# Fitting a nanobody to a Treponema methyltransferase domain

How does a binder grip a surface where charged and polar groups far outnumber oily ones? Every polar group it covers gives up water and needs a new partner in return. That is the problem at this site, made mostly of loops and helices, on a methyltransferase type 12 domain-containing protein from Treponema.

Target sequence: MPNSFRMGIMDTAYFDSKAETWDARSARALRAEKIYNGIIAELYMNPGDHVLDFGCGTGLLGFQFIDAAGTVTFADTSSGMLEQVRKKAASLQGGKVKILDLTKHDVAETYNIIVSLLALHHIEDVEGTVYNLASHVGENGYICFSDLDLEDGSFHYPEVAPHNGIDRTVITDALRKGGMDIICNKTVYTEEKIIDGTVKTYPIFLIIGKRVG

Starting nanobody sequence: EVQLVESGGGLVQPGGSLRLSCAASGFIFEYLSMSWVRQAPGKGLEWIGRIGYYDIIDYNPSLKSLVTISRDNSKNTLYLQMNSLRAEDTATYYCARGLNFDYESGTESIPGRTYWGQGTTVTVSS

Structure prediction before any mutation:
């Protein structure tokens, strides 16, 4: 695999091992719902829109688009996560859900809306990934990234991610190079953790780019 | 400004081999998918294949045994190696950026911003 797509030291096997219980943490579902609401407040959807959930995990963000979208594509490297998406999709009408295994295929289609929640800080080449994804946003389409602001490495401790959060300017610069206008750049959620008896906070941003024309 | 310039076309005998090149500029070449397409005289466009950001290559199944797509990111150049050429492979060959095509579903590109080269002509003739 190219270095730009690696999930850091924590590999696909780590995420596969978490897939069965990922959704049981109700805090993750509430977080995804708040971020979804932040996204929807900033954009317009049309019936038939094609949505990509990039680094989808078990689909907590992407499934919230199901009723409004024509199709949602769920993309990840973890077969365990994608299997959970398949299980959730089993009761849905055919054609609403597509699965994209990023270990076998690149992102190849054009999307009206691309969303990604907490995936980029696990990817070595953030700039290249953002630039590539922007090229798959259609005319008048949107791309939405929600991820950790810069932090001291305690968010995943004792696990290690390729990045201790993301400098937002890496994303906004890559989006602008990709021809996107930045229409949103704000903190949308703050995660809290108790570490060594101290409450630590981890802001999560929402950045939205729009392709005009 | 995005520019794509194909080269390497020409006359080749049946059974021969040829390597086409596509020189790219005006974008960050290594981060984007690139495609090859051909058009035989009097025919429509035929998609050959694509090399994606992670260097995963998708081929038109009917051409897979005849062609190899590669690229050299240090030279911003896309390549198409063609072997065992037949008269029906006579065509103008184009490289493209932003061409989205899912051959397996039969769905052609949903329009995004697609950029094309001028093409290079390959003639397979005795």
């Amino acid at each position: 695999m190219p270095n730009s797509f690696r999930m850091g030291i924590m590999d696909t096997a780590y995420f596969d091992s978490k897939a069965e219980t990922w959704d049981a943490r109700s805090a993750r579902a509430l977080r995804a719902e708040k971020i979804y609401n932040g996204i929807i407040a900033e954009l317009y959807m049309n019936p038939g829109d094609h949505v990509l959930d990039f680094g989808c995990g078990t689909g907590l963000l992407g499934f919230q688009f199901i009723d409004a979208a024509g199709t949602v594509t769920f993309a990840d490297t973890s077969s365990g996560m994608l299997e959970q998406v398949r299980k959730k999709a089993a009761s849905l009408q055919g054609g609403k859900v597509k699965i994209l295994d990023l270990t076998k295929h690149d992102v190849a289609e054009t999307y009206n809306i691309i969303v990604s929640l907490l995936a980029l800080h696990h990817i070595e080449d953030v700039e290249g990934t953002v630039y590539n994804l922007a090229s798959h946003v259609g005319e008048n389409g949107y791309i939405c990234f929600s991820d950790l602001d810069l932090e001291d490495g305690s968010f995943h401790y004792p696990e290690v991610a390729p990045h201790n959060g993301i400098d937002r300017t890496v994303i906004t610069d890559a989006l602008r190079k990709g021809g996107m206008d930045i229409i949103c750049n704000k903190t949308v959620y703050t995660e809290e953790k108790i570490i060594d008896g101290t409450v630590k906070t981890y802001p999560i941003f929402l950045i939205i780019g729009k392709r005009v024309g | 400004e995005v520019q794509l310039v194909e080269s390497g076309g020409g006359l080749v005998q049946p059974g021969g081999s040829l390597r086409l090149s596509c020189a790219a500029s005006g974008f960050i070449f290594e981060y984007l998918s690139m495609s090859w397409v051909r058009q035989a005289p009097g025919k429509g466009l035929e998609w050959i294949g694509r090399i994606g950001y992670y260097d995963i290559i998708d081929y038109n199944p009917s051409l897979k045994s005849l062609v190899t797509i590669s690229r050299d990111n240090s030279k911003n150049t896309l390549y198409l190696q063609m072997n065992s050429l037949r008269a029906e492979d006579t065509a103008t060959y184009y490289c493209a950026r932003g061409l989205n095509f899912d051959y397996e579903s039969g769905t052609e590109s949903i329009p995004g911003r697609t950029y094309w080269g001028q093409g290079t002509t390959v003639t397979v003739s005795s």

All structures here are computer models, and all binding effects are predicted from them rather than measured. Residues are numbered sequentially along each chain, not by an antibody scheme, and the nanobody's binding loops are CDR1, CDR2 and CDR3. Each candidate is compared with the parent sequence, meaning the best design so far.

## 1. Y31N

Binder Y31, in CDR1, rests against target G128 and Y131, and its backbone hydrogen-bonds to target N132. Introduced into this binder, Y31N is a large setback for predicted binding.

The candidate has no reliable bound model. Asparagine keeps the backbone groups but cannot cover a helix as a ring does, so lost packing is the likely cause. Y31 stays.

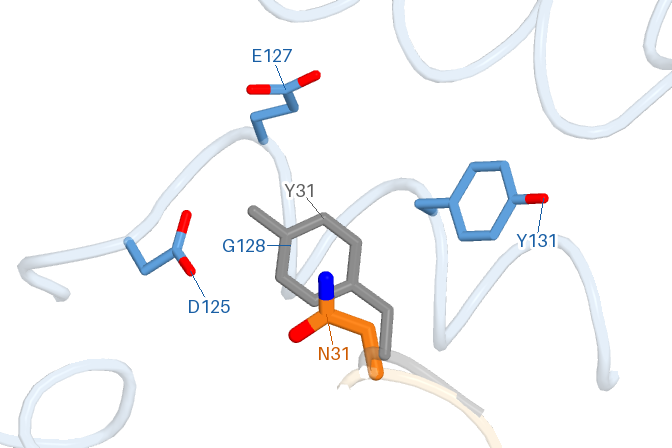
Y31N is laid onto the parent's pose, with the old side chain gray, the new one orange, and target D125, E127, G128 and Y131 blue. Each close-up shows one of several predicted models, with close polar atoms joined by dashes; the description keeps to bonds found in a majority of the models.

## 2. S33A and N100F

Binder S33, in CDR1, grazes target V107, N132 and H136. Binder N100, in CDR3, lies against target E109 and T110, hydrogen-bonding to the latter. Taken together, these replacements leave predicted binding about the same.

A33 has no consistent contact, F100 meets target T110 and H136, and binder I56 loses its backbone hydrogen bond to target D106. New packing may offset lost polar contacts. Neither replacement is kept.

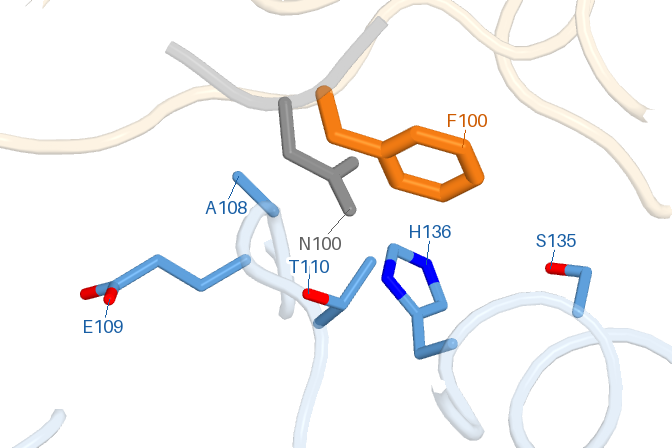
N100F is shown with target E109, T110 and H136.

## 3. I56V

Binder I56, in CDR2, lies along target K104, H105 and D106, with a backbone hydrogen bond to D106. With I56V, computed binding comes out weaker than for the parent sequence.

The bound arrangement is uncertain. Valine is one carbon smaller and may reach this target loop less well, so the loss could be one of fit. I56 stays.

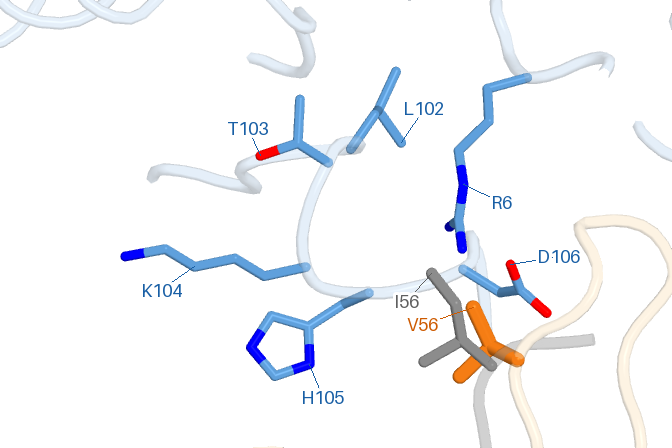
I56V is shown with target K104, H105 and D106.

## 4. L32H and Y54L

Binder L32, in CDR1, touches target Y131. Binder Y54, in CDR2, sits against target S4, F5 and D106, its backbone hydrogen-bonded to D106. The binder bearing L32H and Y54L is predicted to underperform the parent sequence.

No dependable complex emerges. Histidine brings polarity to a hydrophobic contact, while leucine removes a ring and its hydroxyl. Either could be responsible, and both are dropped.

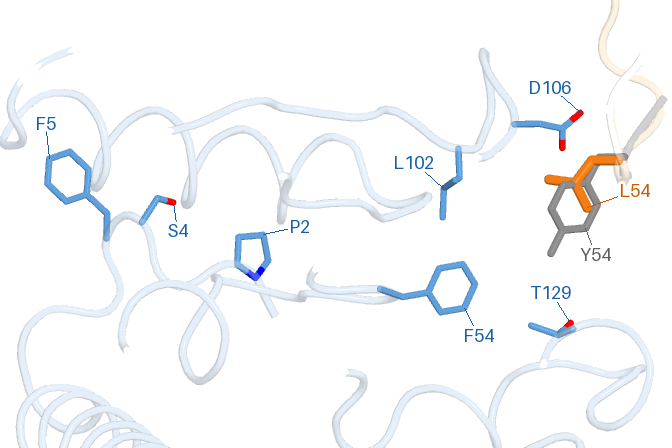
Y54L is shown with target S4, F5 and D106.

## 5. Y31T and N100K

Binder Y31 covers target G128 and Y131, while binder N100 engages target E109 and T110. When introduced into this binder, Y31T and N100K severely impair predicted binding.

Lysine might seem a good partner for target E109, but there is no trustworthy model to show such a pairing. Losing the Y31 ring could suffice, as in candidate 1, although the two effects are not separated. The parent sequence stands.

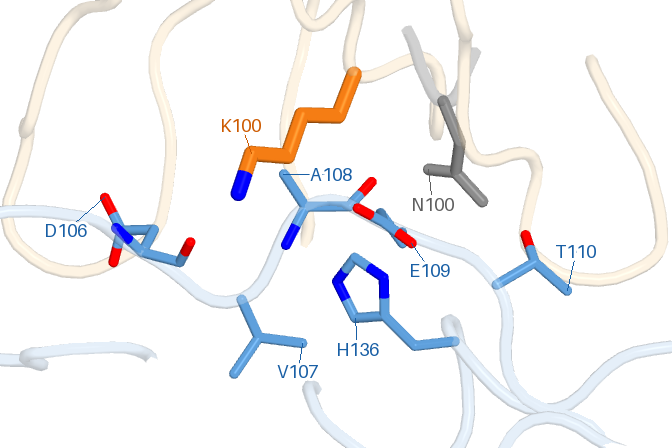
N100K is laid onto the parent's pose near target A108, E109 and T110.

## 6. I28P and G52A

Binder I28, in CDR1, leans on target Y131, and binder G52, in CDR2, just brushes target D106. Introduced together, I28P and G52A are a setback for modelled binding.

The new contacts cannot be assigned with confidence. Proline restricts the backbone and alanine needs more room than glycine, so either might distort its loop. Neither is carried forward.

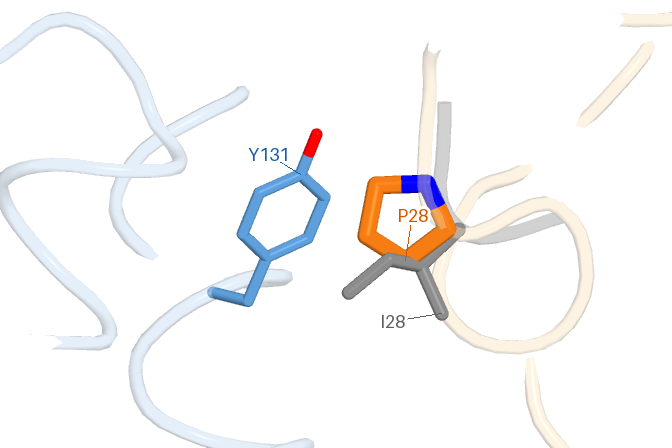
I28P is shown with target Y131.

## 7. Y54F

Consider Y54F, which removes only the hydroxyl from the binder ring beside target S4, F5 and D106. It is predicted to hurt binding.

Without a reliable complex, the reason is tentative: a purely hydrophobic side chain may suit these partly polar surroundings poorly. That would also fit the leucine in candidate 4. The replacement is dropped.

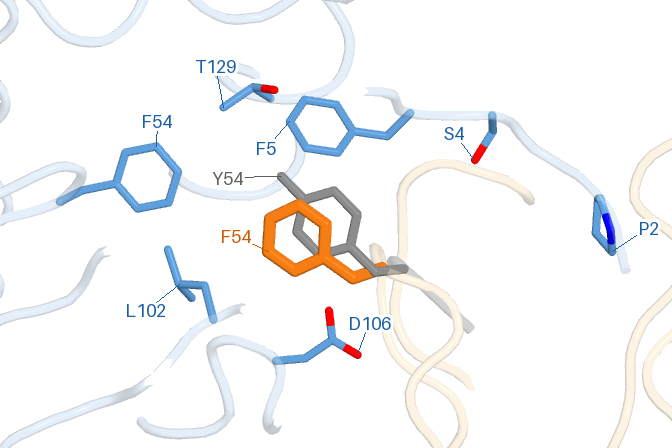
Y54F is shown with target S4, F5 and D106.

## 8. Y54S

Here binder Y54 gives up the ring that touches target S4, F5 and D106 for a short side chain with a hydroxyl. With Y54S, predicted binding comes out far stronger than for the parent sequence.

S54 keeps the backbone hydrogen bond to target D106 and adds one from its side chain. Binder Y53 now meets target F5, binder Y103 meets target H105, and binder N100 bonds to the backbone of target T110, though binder I56 loses its bond to D106.

Given the phenylalanine and leucine results, a small polar group probably satisfies the aspartate while letting neighbors settle closer. Y54S enters the parent sequence.

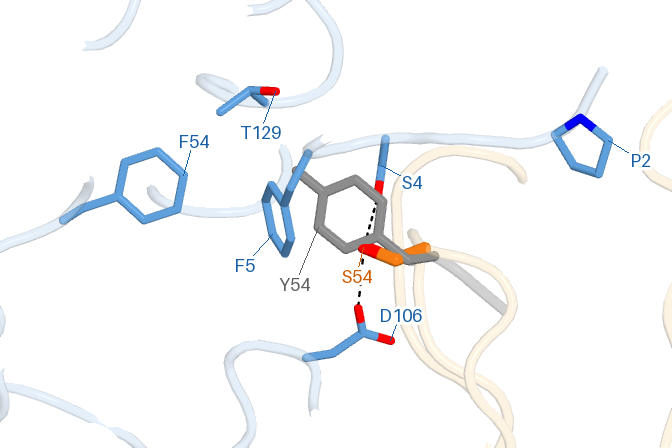
Y54S is shown with target S4, F5, D106 and T129.

## 9. Y31N with S54 in place

Binder Y31 still lies over target G128 and Y131 and bonds through its backbone to target N132. The binder bearing Y31N falls far short of the new parent sequence in predicted binding.

Again no convincing complex forms. The gain in CDR2 apparently cannot make up for lost CDR1 packing, and Y31 is retained.

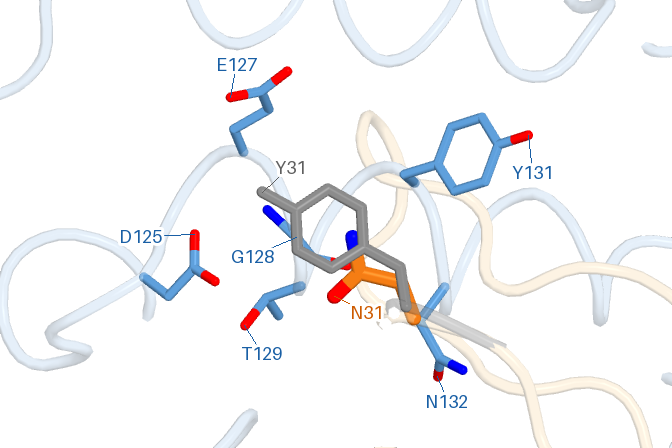
Y31N is laid onto the parent's pose near target G128, Y131 and N132.

## 10. Y31N and P111Y

This candidate replaces binder Y31, against target G128 and Y131, along with binder P111, a CDR3 residue that skims target T110. When introduced together, Y31N and P111Y greatly weaken computed binding.

The binder's placement is uncertain. The added tyrosine evidently does not rescue Y31N, but its own effect remains unknown. Both replacements are discarded.

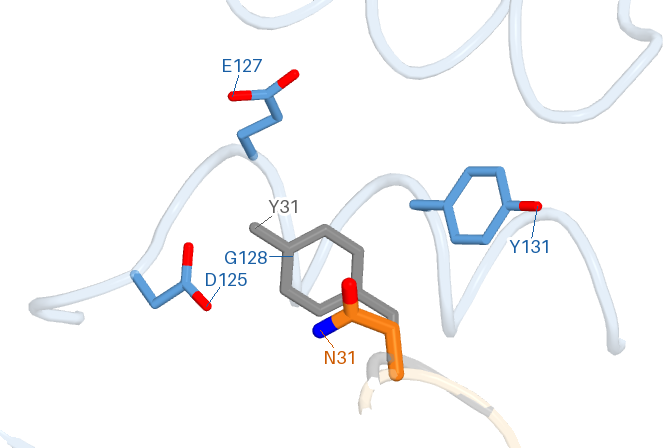
Y31N is shown with target E127, G128 and Y131.

## 11. D55G

Binder D55, in CDR2, rests against target P2. Introduced into this binder, D55G is an improvement for predicted binding.

G55 makes only a glancing contact with target D106, so the contacts do not explain the gain. Glycine may ease the turn beside binder S54, or removing a negative charge near D106 may help. D55G is carried forward.

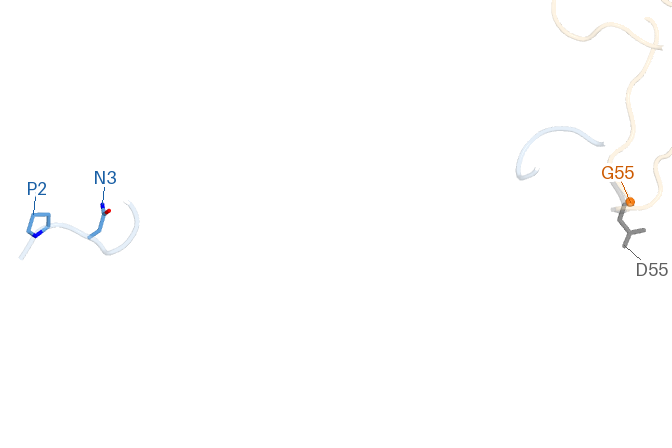
D55G is shown with target P2 and N3.

## 12. S33G and P111S

Binder S33 has no persistent target contact in this parent, and binder P111 only grazes target T110. What about S33G and P111S? Together they are predicted to help binding.

G33 lightly touches target N132, and S111 remains at the edge of target T110. Elsewhere, binder D58 gains a hydrogen bond to target H105, while binder R113 leaves target E139. Both replacements free the backbone, so the benefit may come indirectly from loop adjustment. Neither can be credited alone, and both are kept.

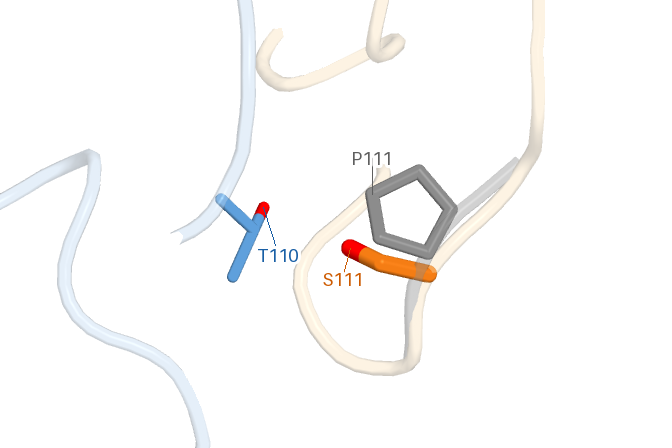
P111S is shown with target T110.

## 13. E30K and F101R

Binder E30, in CDR1, brushes target N3, and binder F101, in CDR3, shares a backbone-to-backbone hydrogen bond with target A108. With E30K and F101R, modelled binding comes out stronger than for the parent sequence.

K30 has no lasting contact, and R101 preserves the backbone bond. Binder R50 gains a hydrogen bond to the backbone of target V107, and binder D102 settles against target E109. Binder Y103 loses contact with target L100 and its bond to the backbone of target D106.

Added positive charge may suit the site's several acidic residues, although neither new side chain forms a salt bridge. The pair joins the parent sequence.

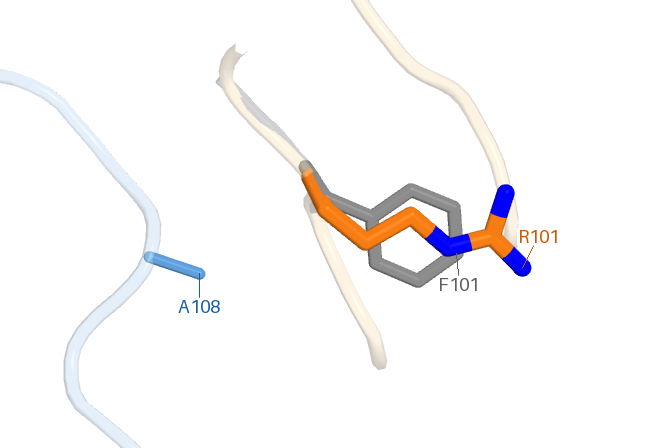
F101R is shown with target A108.

## 14. Y31H and L32Y

Binder Y31 now spans target E127, G128 and Y131, keeping its backbone bond to N132, while binder L32 touches target Y131 and S135. The binder bearing Y31H and L32Y is expected to underperform the parent sequence by a wide margin.

No bound arrangement is well supported. Histidine may be too small or polar to stand in for tyrosine, and Y32 may crowd the target helix. Their shares are unresolved, and neither is kept.

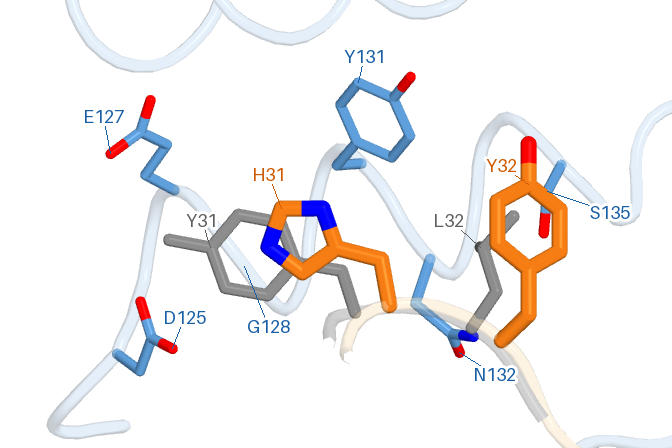
Y31H and L32Y are shown with target E127, G128, Y131, N132 and S135.

## 15. Y103N

Binder Y103, in CDR3, lies against target H105 and A108. When introduced into this binder, Y103N sharply impairs predicted binding.

N103 instead touches target H50 and E109 and hydrogen-bonds to target K98 and E109. Meanwhile, binder L32 loses target S135, binder D58 loses its bond to target H105, and binder N100 loses its bond to the backbone of target T110. The new hydrogen bonds seem to come at the expense of the wider fit. Y103 stays.

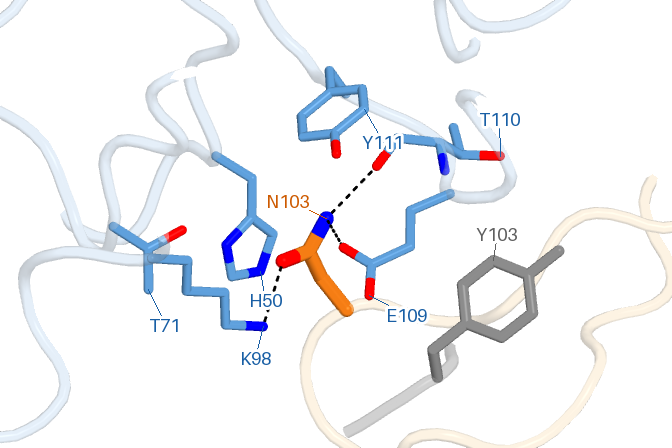
Y103N is shown with the parent laid onto the new pose, near target H50, K98 and E109.

## What this target wants from a binder

The best design is candidate 13, which carries E30K, S33G, Y54S, D55G, F101R and P111S. It is predicted to bind far better than the start, with a confidently modelled interface.

Final sequence: EVQLVESGGGLVQPGGSLRLSCAASGFIFKYLGMSWVRQAPGKGLEWIGRIGYSGIIDYNPSLKSLVTISRDNSKNTLYLQMNSLRAEDTATYYCARGLNRDYESGTESISGRTYWGQGTTVTVSS

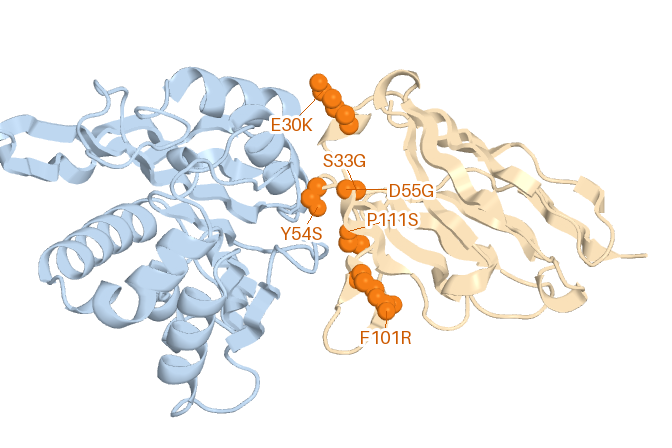
The final complex is shown with the target pale blue, the binder pale orange, and side chains that differ from the start as orange spheres.

Against the target helix around G128 and Y131, the predictions favor hydrophobic and aromatic packing from binder I28, Y31, L32 and Y53. Every candidate lacking Y31 fares far worse. Along the target loop from K104 to A108, they favor isoleucine over valine at binder position 56 and tyrosine over asparagine at 103.

Beside target D106, they favor a small hydrogen-bonding side chain at binder position 54, followed by glycine. Binder R50, D58, N100 and the backbone of R101 add hydrogen bonds along that loop, and binder D102 forms a salt bridge with target K98. Flexibility at binder positions 33 and 111 and positive charge at 30 and 101 are favored too, though supported only as pairs.

The predictions argue against a purely hydrophobic side chain at binder position 54, and against trading the rings at 31 or 103 for small polar groups, even when the trade brings new hydrogen bonds.